# Nanobody substitutions against a ribosomal L7Ae family protein

The target is ribosomal protein L7Ae/L30e/S12e/Gadd45 from Halanaerobiales.

Target sequence, possibly a single domain: MINDNNNNKMLVGSKQTLKAIKNNEVKKIFLAEDIDQPLKFKILQAVKNNNIPIEIFASKNELGRVCGIDVSAATAALLK

Starting nanobody, numbered sequentially along the chain: EVQLVESGGGTVQPGGSLRLSCEVSGTSVIYYFYGWDRQAPGKQRELVATIDRLGDQLYADSVKGRFAISRDKDKNTVYLEMNNLKPEDTAVYYCDVLFRESGSTPHYLSWGQGTQVTVSS

Here is the predicted structure of the unmutated complex.
């Protein structure tokens, strides 16, 4: 569970995560290995270009669970 | 420790081909993604191609159909076959990996010296 991170805002979703990276608002990225291919490329590029710490989860279901939501998640971002 | 050694660059005419190689060394490591970046003078570093542990390949739109990434698991070597090269492909090409060592979090290593590719018209 990432509940202790909720004093600092957590974003779930690839578009929101990419926007936050571009605005230099992201402390850490969480990525599911089975993310859809076009989004995987964009997230990896953004993480590398901005030198952002990343954690890898085996599946979207697992990441959804640790984000505390009832659905799967492809990416999530812990905000500064 | 993980090390990357890039090779295979050179100067070619438009329409030419090159094959880049990246030898990845390290023990007791999980490798998640292998990739190639490039950086042209005055431009941002750009991810060109990536291949994951299962062999799934992804490419930048600018190189689709012309570049092919592949991996030799036995040699832990990643290749980038570049065909139909164009002047805009001129850049320093860097190999990178996203990996995890025991007891640490995943991170990228992309600090190899790079290999220059020049496409002169």
């Amino acid at each position: 569970m990432i509940n202790d991170n909720n004093n600092n805002k957590m974003l779930v979703g690839s578009k929101q995560t990419l926007k936050a990276i571009k605005n230099n608002e992201v402390k850490k990225i969480f990525l599911a290995e089975d993310i859809d291919q076009p989004l995987k490329f964009k997230i990896l590029q953004a993480v590398k270009n901005n030198n952002i710490p990343i954690e890898i989860f085996a599946s979207k279901n697992e990441l959804g669970r640790v984000c505390g939501i009832d659905v799967s998640a492809a990416t999530a971002a812990l905000l500064k | 420790e993980v090390q990357l050694v890039e090779s295979g660059g050179g100067t070619v005419q438009p329409g030419g081909s090159l094959r880049l190689s990246c030898e990845v060394s390290g023990t007791s490591v999980i490798y998640y993604f292998y990739g190639w970046d490039r950086q042209a003078p005055g431009k941002q570093r750009e991810l060109v191609a990536t291949i994951d542990r299962l062999g799934d390949q992804l490419y930048a739109d600018s190189v689709k159909g012309r570049f092919a990434i592949s991996r030799d698991k036995d040699k832990n070597t990643v290749y980038l076959e570049m065909n139909n090269l164009k002047p805009e492909d001129t850049a320093v090409y860097y190999c990178d990996v996203l990996f995890r060592e025991s007891g640490s979090t995943p991170h990228y290593l992309s600090w190899g010296q790079g290999t220059q590719v020049t496409v002169s018209s």

All structures and binding effects here are computed estimates that only experiments could confirm.

## Step 1: R53I and D56E

In the binder's CDR2, Arg53 forms a salt bridge with target Glu33, while Asp56 grazes target Gln37. With both replaced, predicted affinity decreases sharply, and no reliable pose emerges. Isoleucine cannot pair with a carboxylate, which may contribute, but the two effects cannot be separated.

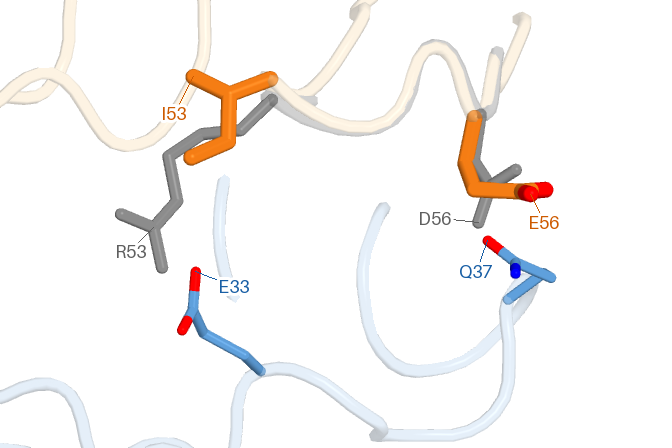
R53I and D56E overlaid on the earlier pose near target Glu33 and Gln37, with old side chains gray, new ones orange and target residues blue. Throughout, dashed lines are the polar contacts of just the one model drawn; the text follows the consensus of the predictions, so the two can differ.

## Step 2: T105R and P106T

CDR3 residues Thr105 and Pro106 make only glancing contact with target Glu55 and Ile54, respectively. Predicted affinity increases, and this variant becomes the working design. Arg105 forms a salt bridge with Glu55 and rests against target Phe57, while Thr106 hydrogen-bonds to target Lys28 and meets Pro53. A long cation and a hydroxyl seem to suit these charged strands, though the credit is shared.

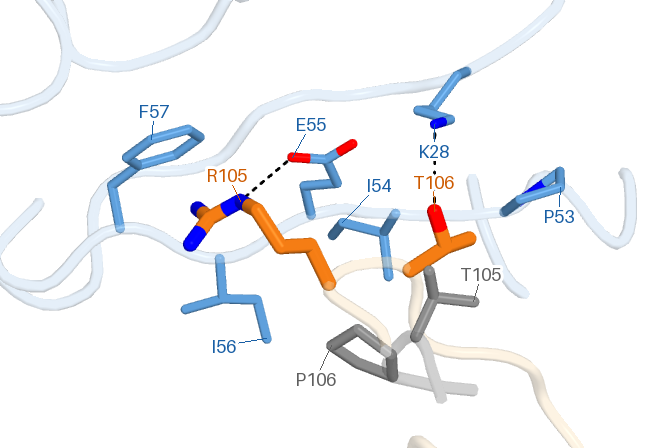
T105R and P106T beside target Lys28, Pro53, Glu55 and Phe57.

## Step 3: T50E and L58T

In CDR2, Thr50 brushes target Leu44 and Lys48, and Leu58 lies against Gln37, Lys40 and Phe41 of the same helix. The pair decreases predicted affinity. Glu50 gains a salt bridge with Lys40 and Thr58 a hydrogen bond to Gln37, but position 58 no longer covers Lys40. The new polar bonds may not repay the loss of leucine's nonpolar surface.

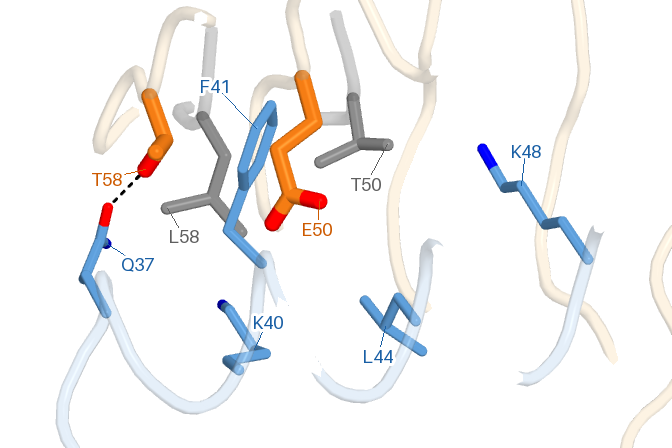
T50E and L58T with target Gln37, Lys40 and Phe41.

## Step 4: D52K and L58Y

Binder Asp52 pairs with target Lys40, next to the helical patch that Leu58 covers. A large decrease in predicted affinity follows, with no dependable model of the complex. Lys52 could repel Lys40, and a tyrosine ring could crowd the helix, but neither explanation is tested alone.

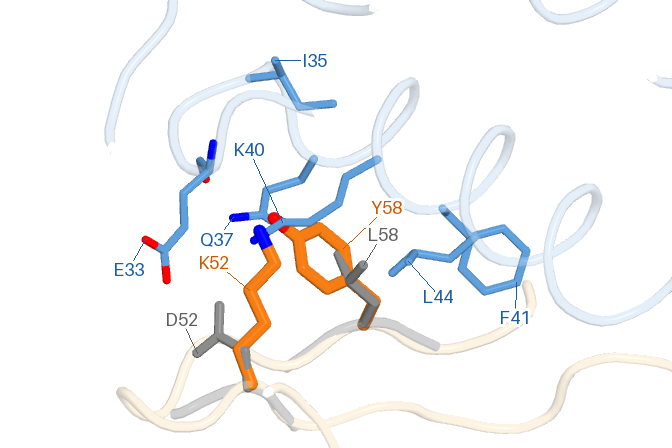
D52K and L58Y superimposed on the earlier pose, near target Gln37, Lys40 and Phe41.

## Step 5: Y32M and L58T

Tyr32 in CDR1 contacts target Glu33 and Ile56, while Leu58 sits on the target helix. Predicted affinity decreases steeply, and the binder's placement becomes uncertain. Thr58 still allowed a pose in step 3, so disturbing two separate patches at once may be the problem.

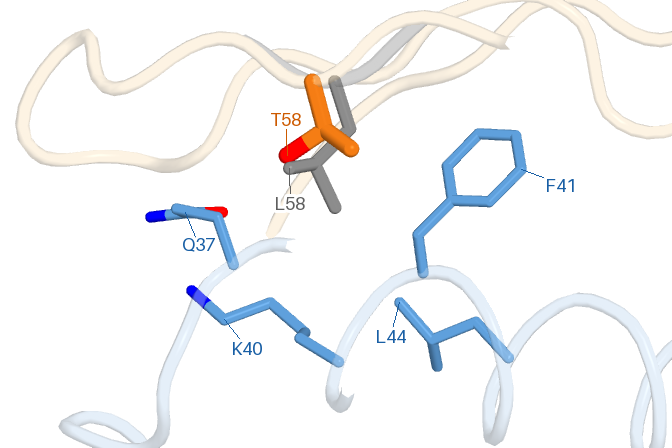
L58T beside target Gln37, Lys40, Phe41 and Leu44.

## Step 6: Y32M, Q57H and D96E

Besides Tyr32, this step changes CDR2's Gln57, which skims target Gln37, and CDR3's Asp96, which both packs and pairs with target Lys48. Here predicted affinity decreases. Met32 keeps Ile56 but loses Glu33, His57 finds no stable partner, and Glu96 retains the salt bridge without the packing. Keeping a charge while lengthening the side chain may loosen the fit, although any of the three could be responsible.

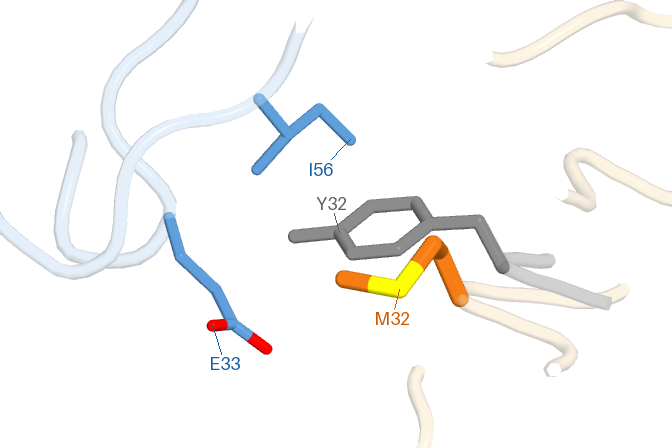
Y32M with target Glu33 and Ile56.

## Step 7: Y32H and R105T

Binder Tyr32 leans on target Glu33 and Ile56, and Arg105 engages target Glu55 and Phe57. Predicted affinity is essentially unchanged, so the working design stays. His32 makes no lasting contact in this model, and Thr105 trades the salt bridge for a hydrogen bond to Glu55. Arginine may therefore be dispensable, unless the two substitutions offset each other.

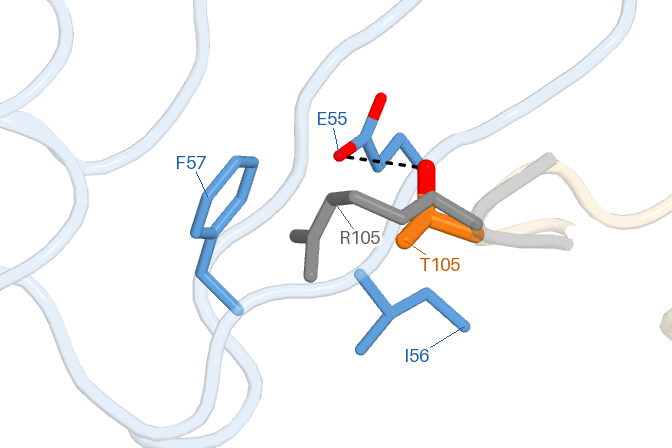
R105T near target Glu55, Ile56 and Phe57.

## Step 8: H107Y

His107 in CDR3 hydrogen-bonds to the backbone of target Ile54 through both its main chain and its side chain, and touches Ile54 and Ile56. This single substitution greatly increases predicted affinity and is carried forward.

Tyr107 keeps the main-chain bond and the Ile56 contact. Elsewhere, binder Phe33 regains target Lys40 and binder Leu47 regains target Leu44, contacts lost in step 2. The larger ring may seat the whole binder better, but the local contacts alone do not explain so large a gain.

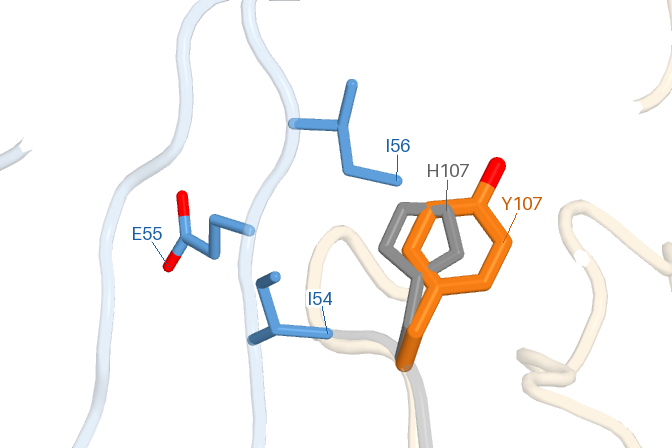
H107Y alongside target Ile54, Glu55 and Ile56.

## Step 9: Y108R

The neighboring binder residue, Tyr108, rests on target Pro53. With arginine there, predicted affinity decreases markedly. Arg108 hardly reaches Pro53, and binder Tyr32 loses its hold on target Glu33 and Ile56. Aromatic rings stack well against proline, and a flexible, charged chain probably cannot supply that flat face.

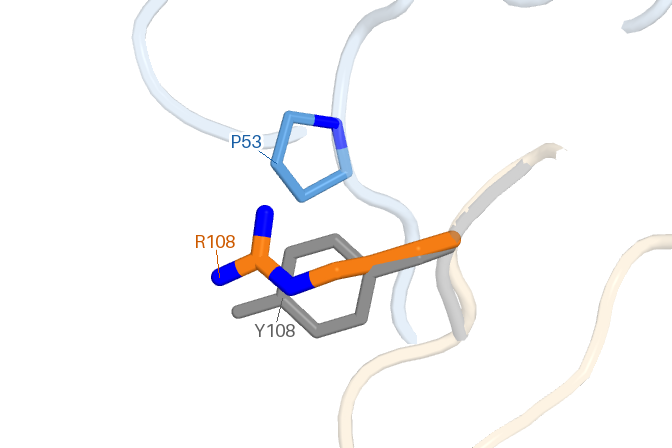
Y108R next to target Pro53.

## Step 10: D96S and L98S

In CDR3, Asp96 makes its salt bridge with target Lys48, and Leu98 contacts target Ile54. The double serine variant shows a large decrease in predicted affinity and yields no trustworthy pose. Serine offers neither a charge nor much nonpolar surface, so two kinds of anchor are probably lost together.

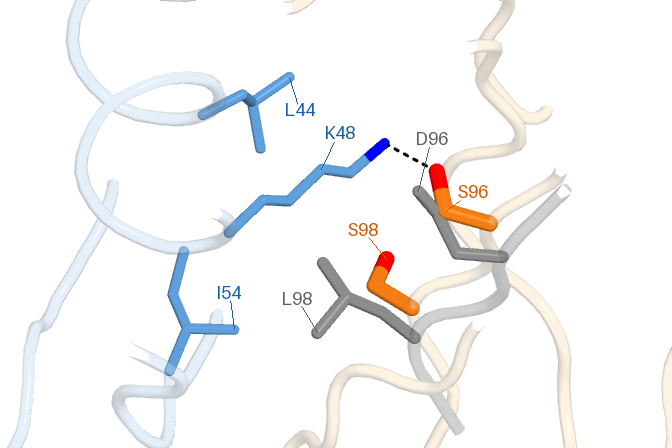
D96S and L98S near target Leu44, Lys48 and Ile54.

## Step 11: V29L, Y32H and L109T

Val29 in CDR1 has no consistent target contact. Tyr32 now hydrogen-bonds to target Glu33 as well as touching Ile56, and CDR3's Leu109 lies against target Lys48. Together the substitutions increase predicted affinity, and all three enter the working design.

Leu29 stays off the interface, while His32 and Thr109 keep their predecessors' partners. Binder Phe33 gains target Ile56, and binder Leu98 and Trp111 gain Lys48, although the Arg53 salt bridge disappears. The smaller side chains may let their neighbors settle closer.

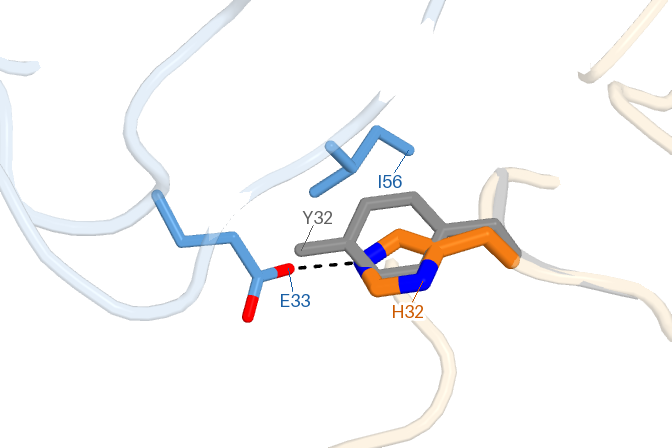
Y32H beside target Glu33 and Ile56.

## Step 12: Y59K, L98F and Y107I

Tyr59 in CDR2 grazes target Phe41, Leu98 touches target Lys48 and Ile54, and Tyr107 covers target Ile56. Predicted affinity decreases strongly. Lys59 remains peripheral, Phe98 exchanges Ile54 for Leu44, and Ile107 preserves the main-chain bond. Binder Leu47 and Asp96 lose packing on Lys48. Salt bridges return at binder Asp37, Asp52 and Arg53, yet apparently cannot make up for the altered packing.

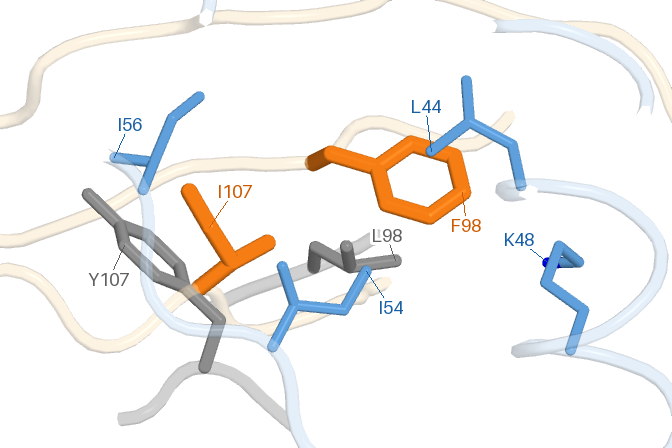
L98F and Y107I with target Leu44, Lys48, Ile54 and Ile56.

## Step 13: Y59M and T106W

Tyr59 is again replaced at the edge of target Phe41, along with Thr106, which hydrogen-bonds to target Lys28 and touches Pro53. The result is a large decrease in predicted affinity. Met59 stays marginal. Trp106 spreads onto target Phe30, Ile54 and Glu55 but loses the hydrogen bond, and binder Leu47 slips off target Leu44 and Lys48. Added bulk may shift the binder away from the helix.

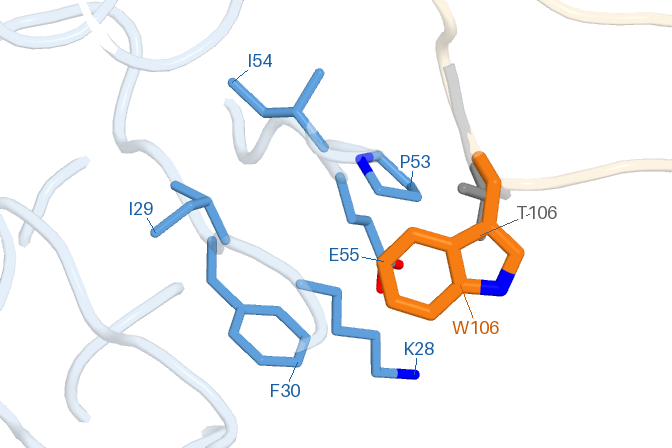
T106W among target Lys28, Phe30, Pro53, Ile54 and Glu55.

## Step 14: F33Y and T50V

CDR1's Phe33 sits against target Lys40, Leu44 and Ile56, while Thr50 only brushes the helix. Predicted affinity holds about level, and neither substitution is kept. Tyr33 adds hydrogen bonds to target Glu33, Lys40 and Lys48, and Val50 remains marginal. Binder Leu47 and Leu98 lose contact with Lys48, which, with the cost of stripping water from polar groups, may cancel the benefit.

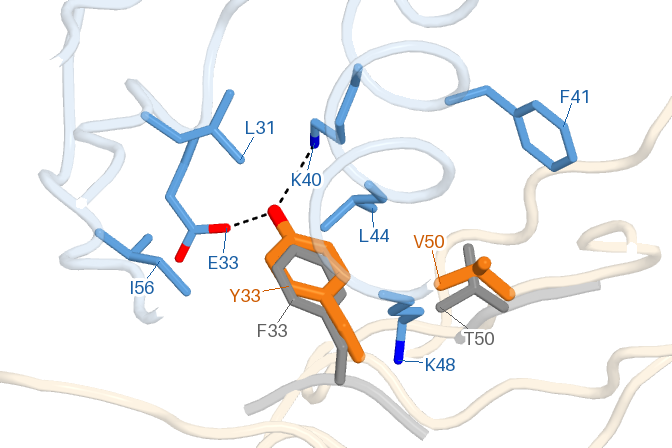
F33Y and T50V near target Glu33, Lys40, Leu44, Lys48 and Ile56.

## Step 15: Y107L, Y108E and T109D

These consecutive CDR3 residues contact target Ile56, Pro53 and Lys48, respectively. Replacing them decreases predicted affinity substantially. Leu107 keeps the main-chain bond to Ile54, but Glu108 leaves Pro53, and Asp109 scarcely meets Lys48 despite its opposite charge. Losing both rings is a plausible cause, consistent with steps 9 and 12.

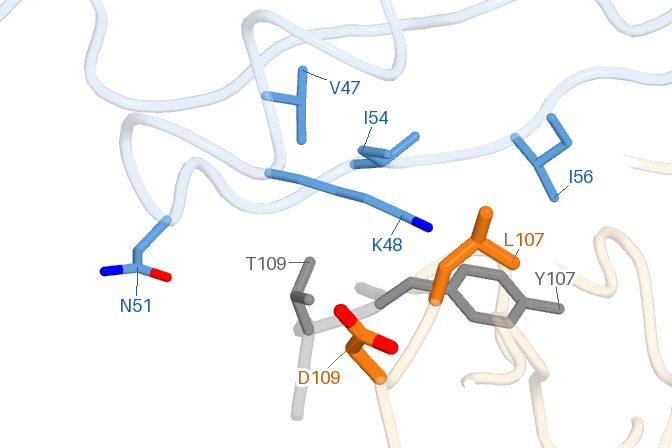
Y107L and T109D with target Lys48, Ile54 and Ile56.

## Step 16: T109V

Binder Thr109 rests against target Lys48, and valine swaps its hydroxyl for a methyl group. Little change in predicted affinity results, and threonine stays. Val109 contacts target Asn51 instead, suggesting that the hydroxyl is not essential.

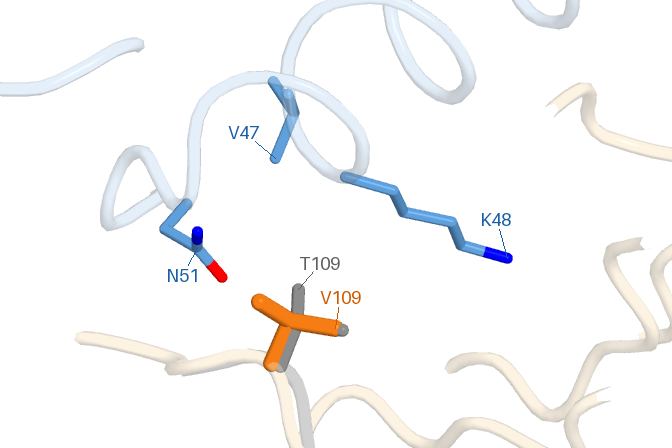
T109V near target Val47, Lys48 and Asn51.

## Step 17: H32Y

Binder His32 hydrogen-bonds to target Glu33 and also touches Ile56. On restoring the original tyrosine, predicted affinity decreases. Tyr32 makes the same contacts, but neighboring binder Phe33 loses Ile56. Histidine is thus favored in this background, perhaps because its smaller ring leaves room for Phe33. Step 7 cautions that the advantage may depend on the rest of the design.

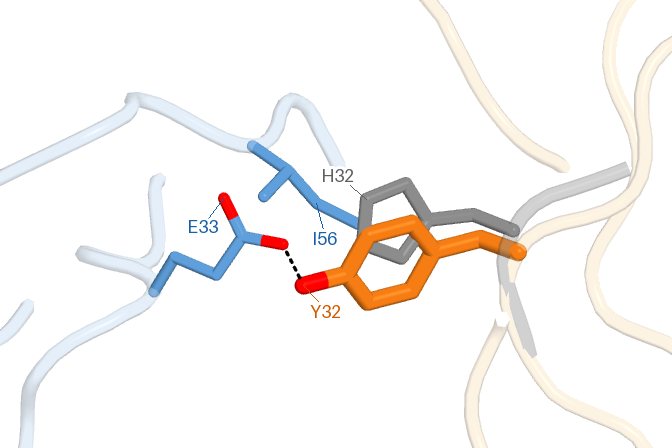
H32Y with target Glu33 and Ile56.

## The resulting design

The best design overall comes from step 11 and carries V29L, Y32H, T105R, P106T, H107Y and L109T. Its predicted affinity is far higher than the starting nanobody's, and its interface is modelled with confidence.

Final sequence: EVQLVESGGGTVQPGGSLRLSCEVSGTSLIYHFYGWDRQAPGKQRELVATIDRLGDQLYADSVKGRFAISRDKDKNTVYLEMNNLKPEDTAVYYCDVLFRESGSRTYYTSWGQGTQVTVSS

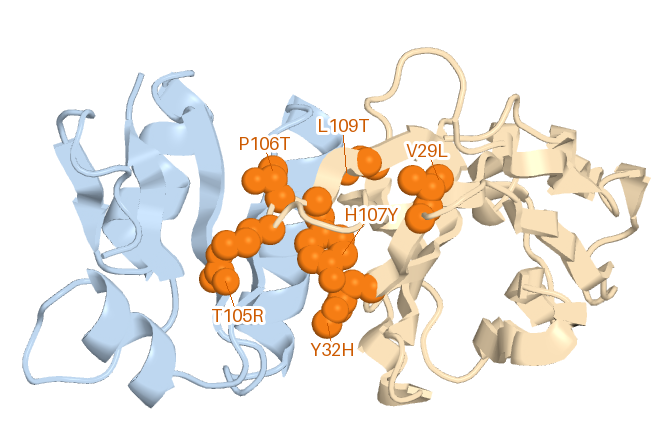
The whole final complex, with the target pale blue, the binder pale orange and side chains that differ from the start as orange spheres.

## What this target wants from a binder

Along the target's Ile54 strand, the predictions favor a main-chain hydrogen bond from binder position 107, with tyrosine there covering Ile56, and another tyrosine at 108 against Pro53. They also favor histidine at 32, beside target Glu33. Single substitutions support these three choices.

The other preferences are less certain. On the target helix from Gln37 to Lys48, the favored design uses nonpolar side chains at binder positions 33, 47, 58 and 98, with Asp96 paired to Lys48. Small, polar Thr106 suits target Lys28, position 105 appears to accept arginine or threonine opposite Glu55, and position 109 takes threonine or valine.

The predictions argue against charged residues at 108, and more tentatively against bulk at 106, serines at 96 and 98, or replacing Leu58. Extra salt bridges and hydrogen bonds bring no dependable predicted gain when the existing packing is disturbed.